Antibody Fv variants against Psychromonas UPF0251 protein PCNPT3_11310

The starting design was an antibody Fv that sat with loops from both chains across a lysine-rich face of the UPF0251 protein PCNPT3_11310 from Psychromonas. All structures and binding effects described here were computed, and none was measured. Residues are numbered sequentially along each chain, not by an antibody scheme.

Target sequence: MRPKIKRHICPERGATFKAFKPNGIPLSKLKKIVLQKDELEAVRLVDMEALSQQDAALQMQISRQTFANILKASRKKITSALVLGGALFLETKEGYEQ

Starting design: VH: EVQLVQSGAEVKKPGSSVKVSCKASGYSFSRSTISWVRQAPGQGLEWMGEIIILLDIIYYAQKFQGRVTITADESTSTAYMELSSLRSEDTAVYYCARSESFYEPALYWGQGTLVTVSS VL: NFMLTQPHSVSESPGKTVTISCTRSSGNIGDDMVQWYQQRPGSAPTTVIYRGQERPSGVPDRFSGSIDSSSNSASLTISGLKTEDEADYYCQSGDSHGRSKVFGGGTKLTVL

Folding the sequences together gives this model.
């Protein structure tokens, strides 16, 4: 289990989220899963852009083992939301880059 | 049938740590969320944190961040809560609570574990 | 963060109906699930309502829950009050992303 290091403060308080959820079911009845910025970036680099884990880790400026742990966690969150019917919240940069 | 059995009462000195266990029976331990809630004498319920076991996601209440550690062992169907740097105001009954499945909030409660922090 | 505010105490006679409110200080009450827990003296809490209005197996249908967006609140309604309903009642809900949870301060229900 990788160490749980909290992201440094301030930017996350202003973060925006995009939500994907089952149609017709209100948020008051759904389990919520948050995909963090680094988790979304990990699947973008490897599963969308097809970088090797080594190259993706270099781009994110983290160790390969840390990258592999983030990627594993990200994939499990996405798959669990889809299979089990949860609401998936994507933490984005939009509030940060405005 | 889901039951939660917690470890027994403990008496601790200030500055030490306590680790409370919560053994779940029944199926689907990996699909559940285990929450930890405490209650000081004469006070209300206070959420400390939770573990979403399937996803290995652990959330902590801000008040306890840095002092509390929540873990789970799927092979024994047991969750743990460890609270460090104990103070007298940490004297409370500590409860675990469990969802029935991934989709549900906490539905089942353990019997509670009294932790007394005395000088 | 937000708070959930409950009345400190309510009382009512056997056979009557009582409603316990739970008002959310910020954000929307509908942003997360609302649970209600009953705690009799000396006992662990038990769940009487989850997801705003659902009852676990074994909880009688005289317990009901509701959500009111206009007052930003949830309510627990107990009809046909019985003396065994005398307990503390807590609401609980979480932030809009499900990463932290909050309990209300609790309401002591007295059945006279």
């Amino acid at each position: 289990m990788r160490p749980k290091i909290k992201r440094h403060i301030c930017p996350e308080r202003g973060a925006t989220f995009k939500a994907f959820k089952p149609n017709g079911i209100p948020l008051s009845k759904l389990k919520k899963i948050v995909l963090q910025k680094d988790e979304l970036e990990a699947v973008r680099l490897v599963d969308m852009e097809a970088l090797s884990q080594q190259d993706a880790a270099l781009q994110m400026q983290i160790s390969r083992q840390t990258f592999a742990n983030i990627l594993k966690a990200s994939r499990k969150k996405i798959t669990s939301a889809l299979v089990l019917g949860g609401a998936l919240f994507l933490e984005t940069k939009e509030g940060y880059e405005q | 049938e889901v039951q939660l059995v917690q470890s027994g009462a403990e008496v601790k000195k200030p500055g030490s740590s306590v680790k409370v266990s919560c053994k779940a029976s029944g199926y689907s331990f990996s699909r559940s969320t285990i929450s930890w809630v405490r209650q000081a004498p004469g006070q209300g319920l206070e959420w400390m944190g939770e573990i979403i076991i399937l996803l290995d996601i652990i959330y902590y209440a801000q008040k306890f961040q840095g002092r509390v550690t929540i873990t789970a062992d799927e092979s024994t169907s047991t969750a743990y809560m460890e609270l460090s740097s104990l103070r007298s105001e940490d004297t409370a009954v500590y409860y675990c609570a469990r969802s029935e499945s991934f989709y549900e909030p906490a539905l089942y409660w353990g019997q509670g574990t009294l932790v007394t922090v005395s000088s | 963060n937000f708070m959930l505010t409950q009345p400190h105490s309510v009382s009512e006679s056997p056979g009557k109906t009582v409603t316990i409110s739970c008002t959310r200080s910020s954000g929307n009450i509908g942003d997360d699930m609302v649970q209600w827990y009953q705690q009799r003296p000396g006992s662990a809490p038990t769940t009487v309502i989850y997801r705003g209005q659902e009852r676990p197996s074994g909880v009688p249908d005289r317990f009901s829950g509701s959500i009111d967006s206009s007052s930003n609140s949830a309510s627990l309604t107990i009809s046909g009050l019985k003396t065994e309903d005398e307990a503390d009642y807590y609401c609980q809900s979480g932030d809009s992303h499900g990463r932290s949870k909050v309990f209300g301060g609790g309401t002591k229900l007295t059945v006279l």

On the heavy chain, Leu54, Leu55 and Ile57 of CDR-H2 covered target Ile33, Lys76 and Lys77. Heavy Thr33 hydrogen-bonded to target Lys31, and heavy Ile52 rested against the same lysine. In CDR-H3, heavy Phe102 lay against target Lys31, Ile33 and Leu84, while heavy Tyr103 touched that leucine and hydrogen-bonded to its backbone. Light Asp32 and Glu54 formed salt bridges with target Lys32 and Lys29, respectively. Light Met33 met target Lys29 and Leu30, and light His97 and Arg99 covered target Phe17, Val34 and Phe89.

Light D31E, in CDR-L1, underperformed the starting design in silico. Light Asp31 had hydrogen-bonded through its backbone to target Lys32, and the variant had no reliable pose. Glutamate keeps both the backbone and the charge, so the contacts did not explain the loss.

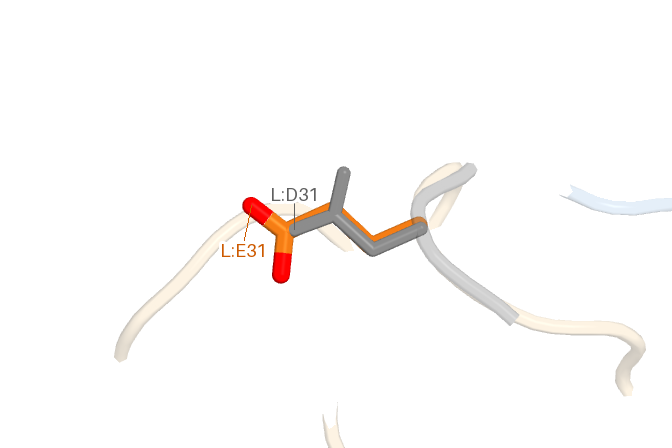
Light D31E is shown with the old side chain gray and the new one orange; target residues, blue in close-ups, are here too distant to be drawn. Throughout, dashed lines are the polar contacts of just the one model drawn; the description keeps to bonds found in a majority of the models.

Light S96Y, in CDR-L3, was far inferior by the score. The serine had only grazed target Lys32 and Phe89, and the tyrosine variant could not be placed with confidence. There may have been too little room for a ring.

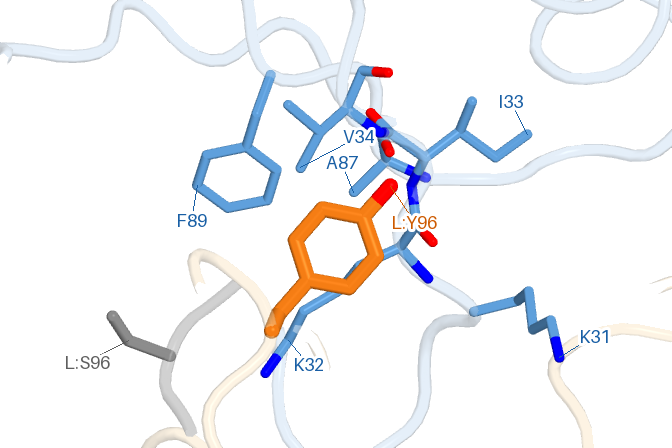
Light S96Y is laid onto the earlier pose near target Lys32, Val34 and Phe89.

With light G30F, predicted affinity decreased. This CDR-L1 glycine had brushed target Leu27 and Ser28, and its replacement left the pose uncertain. The loop may have depended on glycine's small size or backbone freedom.

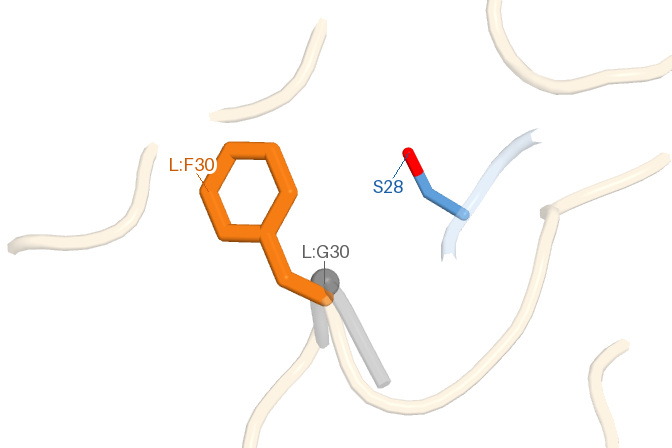
Light G30F is overlaid on the earlier pose beside target Ser28.

Heavy L55D was expected to hurt badly. The leucine had nestled against target Ile33 and Lys76, and no dependable pose emerged with aspartate. An acid can look attractive beside lysine, but much of lysine's side chain is hydrocarbon, and this patch probably needed nonpolar cover.

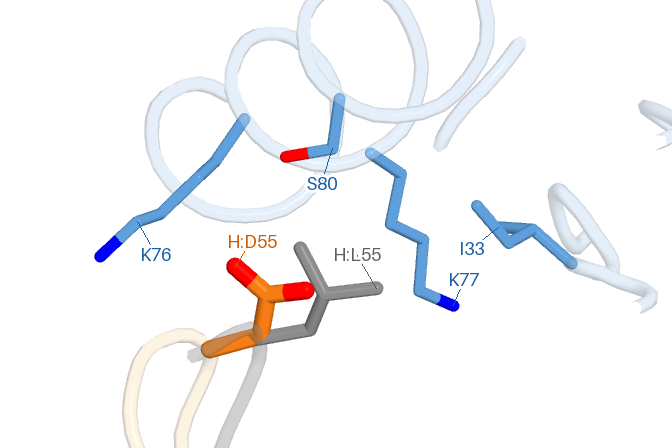
Heavy L55D is laid onto the earlier pose with target Ile33, Lys76, Lys77 and Ser80.

Light S96F made the design far less likely to bind, by the model. The serine's faint contact with target Lys32 and Phe89 again gave way to an uncertain pose. Since phenylalanine fared like tyrosine, the ring was a likelier cause than the hydroxyl.

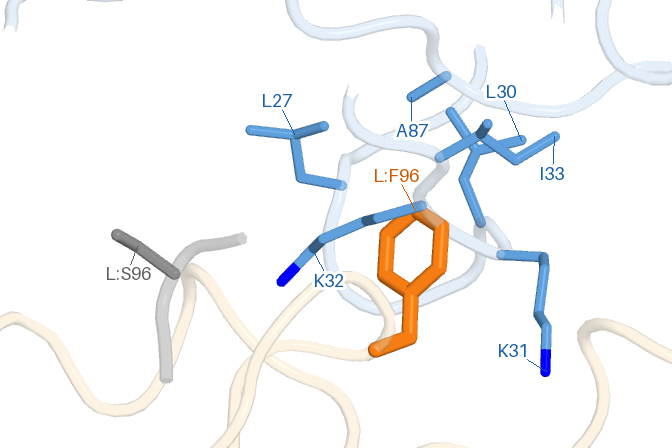
Light S96F is overlaid on the earlier pose near target Lys31, Lys32 and Ile33.

Light D95W underperformed by a wide margin in silico. This CDR-L3 aspartate had scarcely reached target Lys32, yet tryptophan left no trustworthy pose. Added bulk or a change in loop shape may have been responsible. The starting sequence remained the working design.

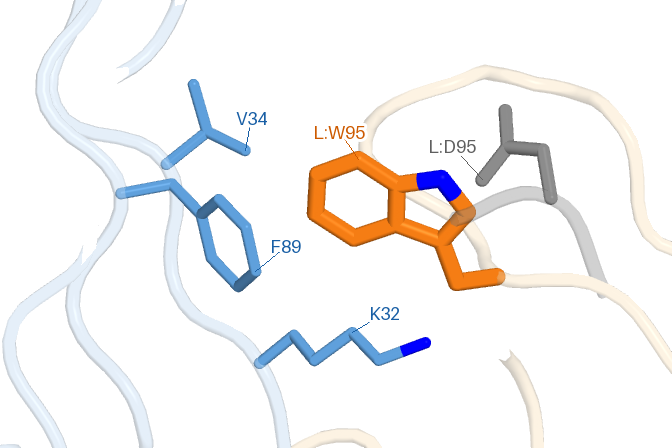
Light D95W is laid onto the earlier pose with target Lys32, Val34 and Phe89.

Light D32N increased predicted affinity and entered the working design. The salt bridge from this CDR-L1 position to target Lys32 became a hydrogen bond, and light Arg51 gained packing against target Lys29. A neutral amide may have kept a polar partner for the lysine while costing less to strip of water.

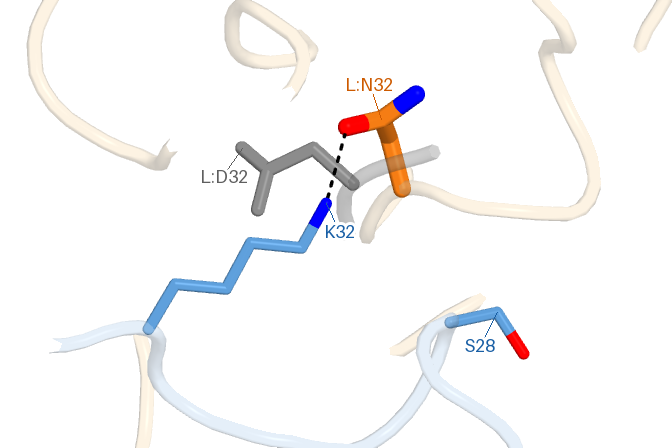
Light D32N is shown with target Ser28 and Lys32.

Light N32E was inferior by the score to the new working design, so asparagine stayed. Glutamate turned the hydrogen bond to target Lys32 back into a salt bridge. Both acids had now ranked below the amide, suggesting that charge pairing brought no net benefit here.

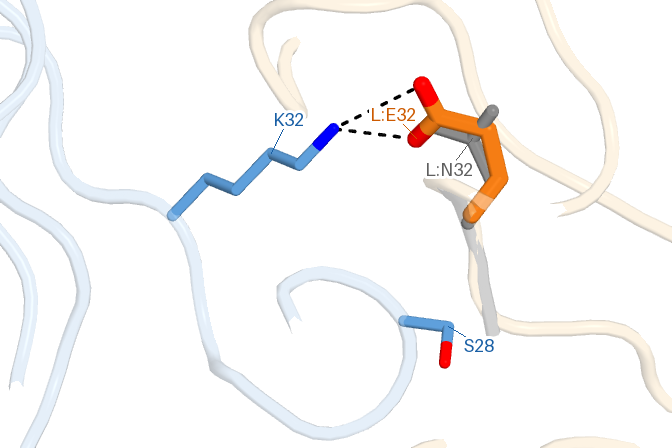
Light N32E appears beside target Ser28 and Lys32.

Light H97F left predicted affinity about unchanged and was not kept. The histidine had lain against target Phe17 and Phe89, whereas phenylalanine met target Val34, Phe89 and Tyr96 in a shifted pose. Heavy Tyr103 also picked up target Gly85. One packing arrangement seemed to have been traded for another of similar worth.

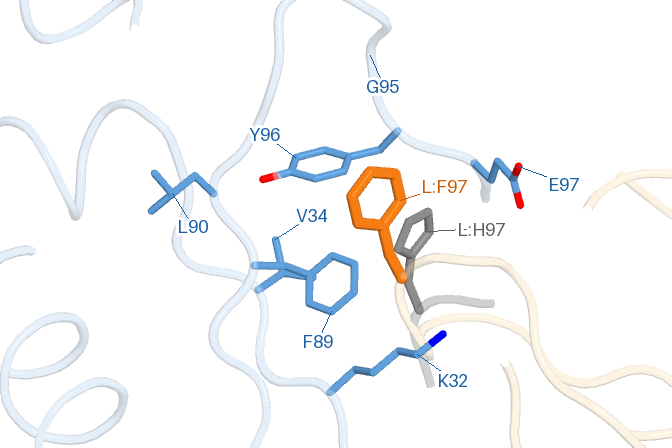
Light H97F is shown among target Val34, Phe89, Tyr96 and Glu97.

Heavy L55T sharply decreased predicted affinity. In the working design the leucine covered target Ile33, Lys76 and Lys77, and threonine gave no reliable pose. Threonine is uncharged, so what it shared with aspartate was probably a lack of reach and nonpolar surface.

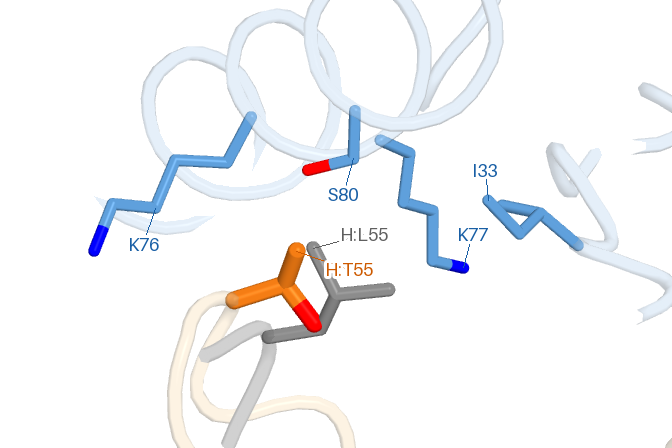
Heavy L55T appears with target Ile33, Lys76, Lys77 and Ser80.

Light N32Y was expected to hurt greatly. The asparagine had hydrogen-bonded to target Lys32, while the tyrosine variant could not be confidently placed. Taken with the acids, this suggested that the site suited a side chain both compact and neutral.

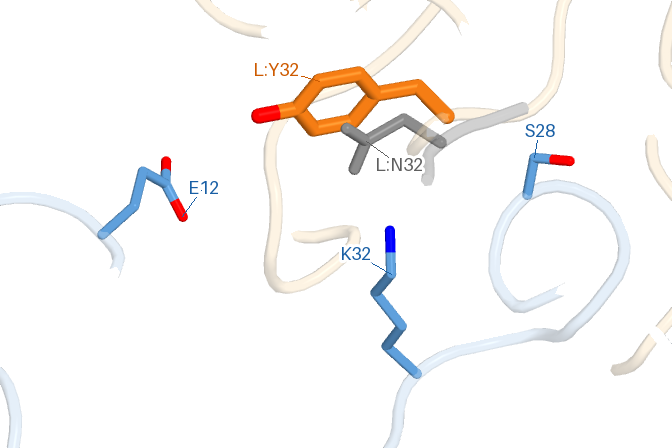
Light N32Y is shown with target Glu12, Ser28 and Lys32.

Heavy I58P made binding less likely, by the model. This CDR-H2 isoleucine had only skimmed target Arg7, and proline made no consistent target contact. Elsewhere, heavy Leu55 lost target Ile33 and light His97 lost target Phe89. Proline may have distorted the backbone and altered how the Fv was seated.

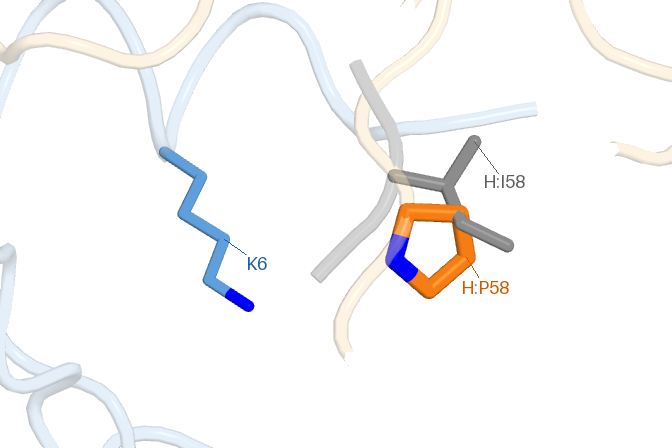
Heavy I58P appears near target Lys6.

Heavy Y103Q far outperformed the working design in silico and was carried forward. By this stage the tyrosine made only glancing contact with target Lys31 and Leu84. Glutamine hydrogen-bonded to the backbone of target Lys31, Leu84 and Gly85. Its flexible amide, both a donor and an acceptor, probably reached main-chain groups that a rigid ring could not satisfy together.

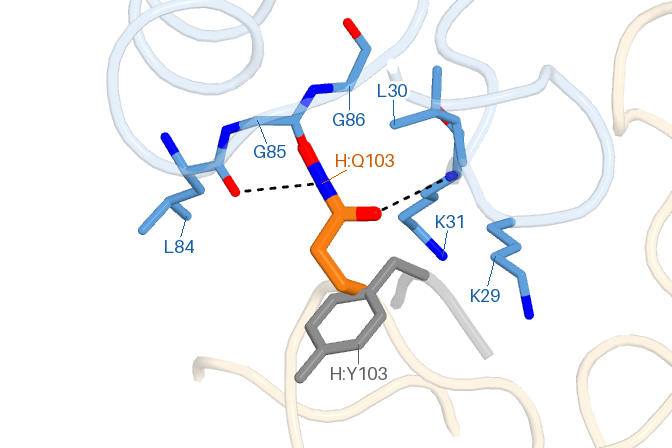
Heavy Y103Q is shown with target Lys31, Leu84 and Gly85.

Light Q53D, in CDR-L2, was superior by the score and also joined the working design. Glutamine had hardly touched target Lys29, whereas aspartate formed a salt bridge with it, although light Arg51 lost its hydrogen bond to that lysine's backbone. The added charge pairing, next to light Glu54, apparently outweighed the loss.

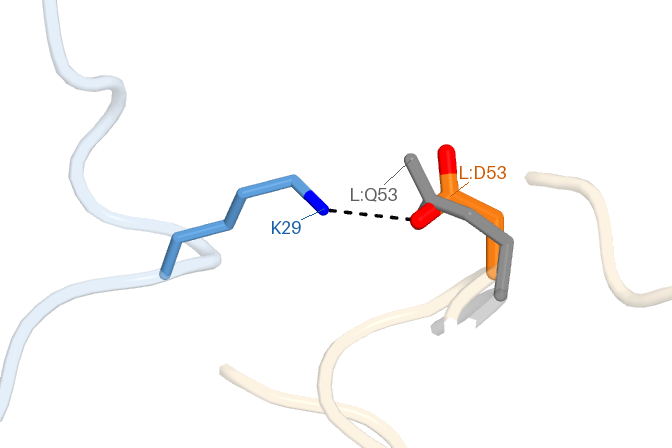
Light Q53D appears beside target Lys29.

With heavy F102Q, predicted affinity decreased steeply. The phenylalanine had spanned target Lys31, Ile33 and Leu84, and glutamine kept only the leucine. Heavy Thr33, Ile52 and Gln103 lost their contacts with target Lys31, though light Met33 gained packing there. The ring probably both filled a nonpolar patch and held that lysine in place for its other partners.

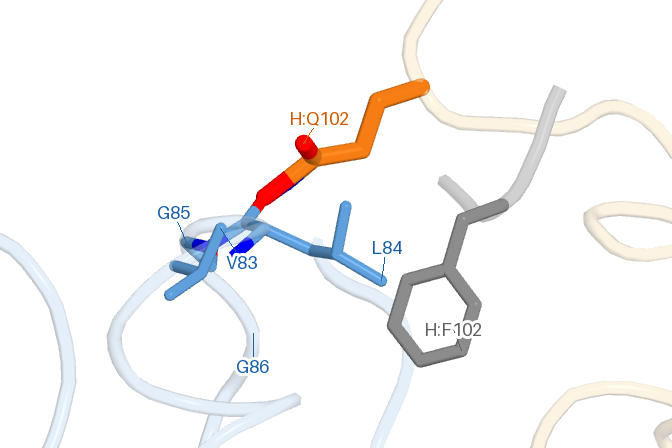
Heavy F102Q is shown near target Val83, Leu84, Gly85 and Gly86, with the old binder laid onto the new pose.

Light S96E was about level by the score and was not adopted. In the working design the serine now hydrogen-bonded through its backbone to target Lys32, and glutamate preserved that bond. A flexible side chain may have fitted where rings did not, although the rings had been tried in an earlier design.

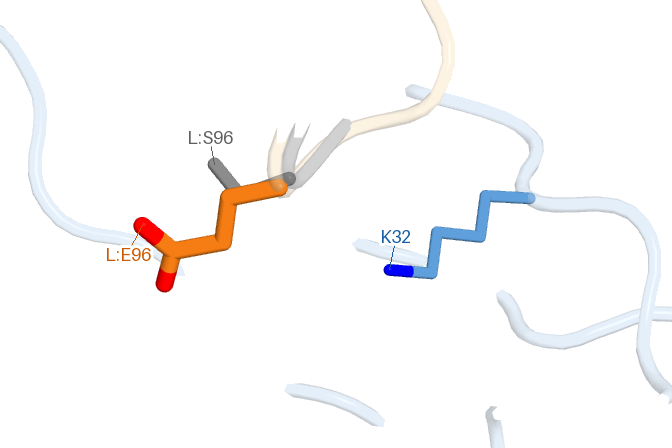
Light S96E appears beside target Lys32.

The best design overall combined light D32N, heavy Y103Q and light Q53D. It far outperformed the starting design in silico, and its interface was predicted with confidence.

Final design: VH: EVQLVQSGAEVKKPGSSVKVSCKASGYSFSRSTISWVRQAPGQGLEWMGEIIILLDIIYYAQKFQGRVTITADESTSTAYMELSSLRSEDTAVYYCARSESFQEPALYWGQGTLVTVSS VL: NFMLTQPHSVSESPGKTVTISCTRSSGNIGDNMVQWYQQRPGSAPTTVIYRGDERPSGVPDRFSGSIDSSSNSASLTISGLKTEDEADYYCQSGDSHGRSKVFGGGTKLTVL

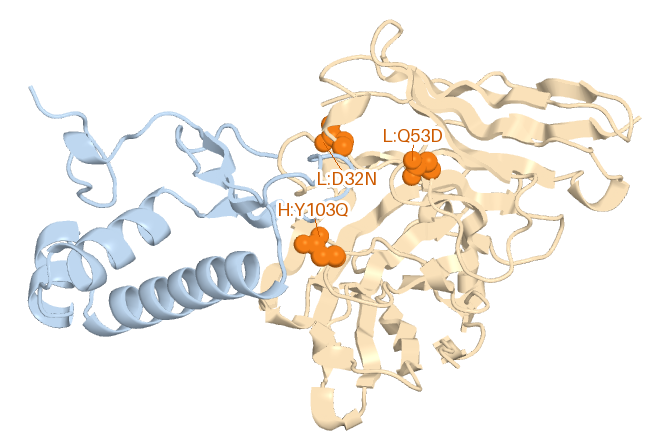
The whole final complex is shown with the target pale blue, the binder pale orange and the side chains that differ from the start as orange spheres.

The predictions favored a nonpolar core with well-placed polar contacts around it. They preferred leucine at heavy 55, over target Ile33 and Lys76, and phenylalanine at heavy 102, against target Lys31, Ile33 and Leu84. Heavy 103 did best as a glutamine bonding to the target backbone at Lys31, Leu84 and Gly85. The target's lysines called for different partners: an acid at light 53 for Lys29, but a compact neutral amide at light 32 for Lys32. Glutamate at light 96 and phenylalanine at light 97 were tolerated without gain. The predictions disfavored polar replacements at heavy 55 and 102, proline at heavy 58, a longer acid at light 31, and aromatic rings at light 30, 32, 95 and 96, even where the original residue made little contact with the target.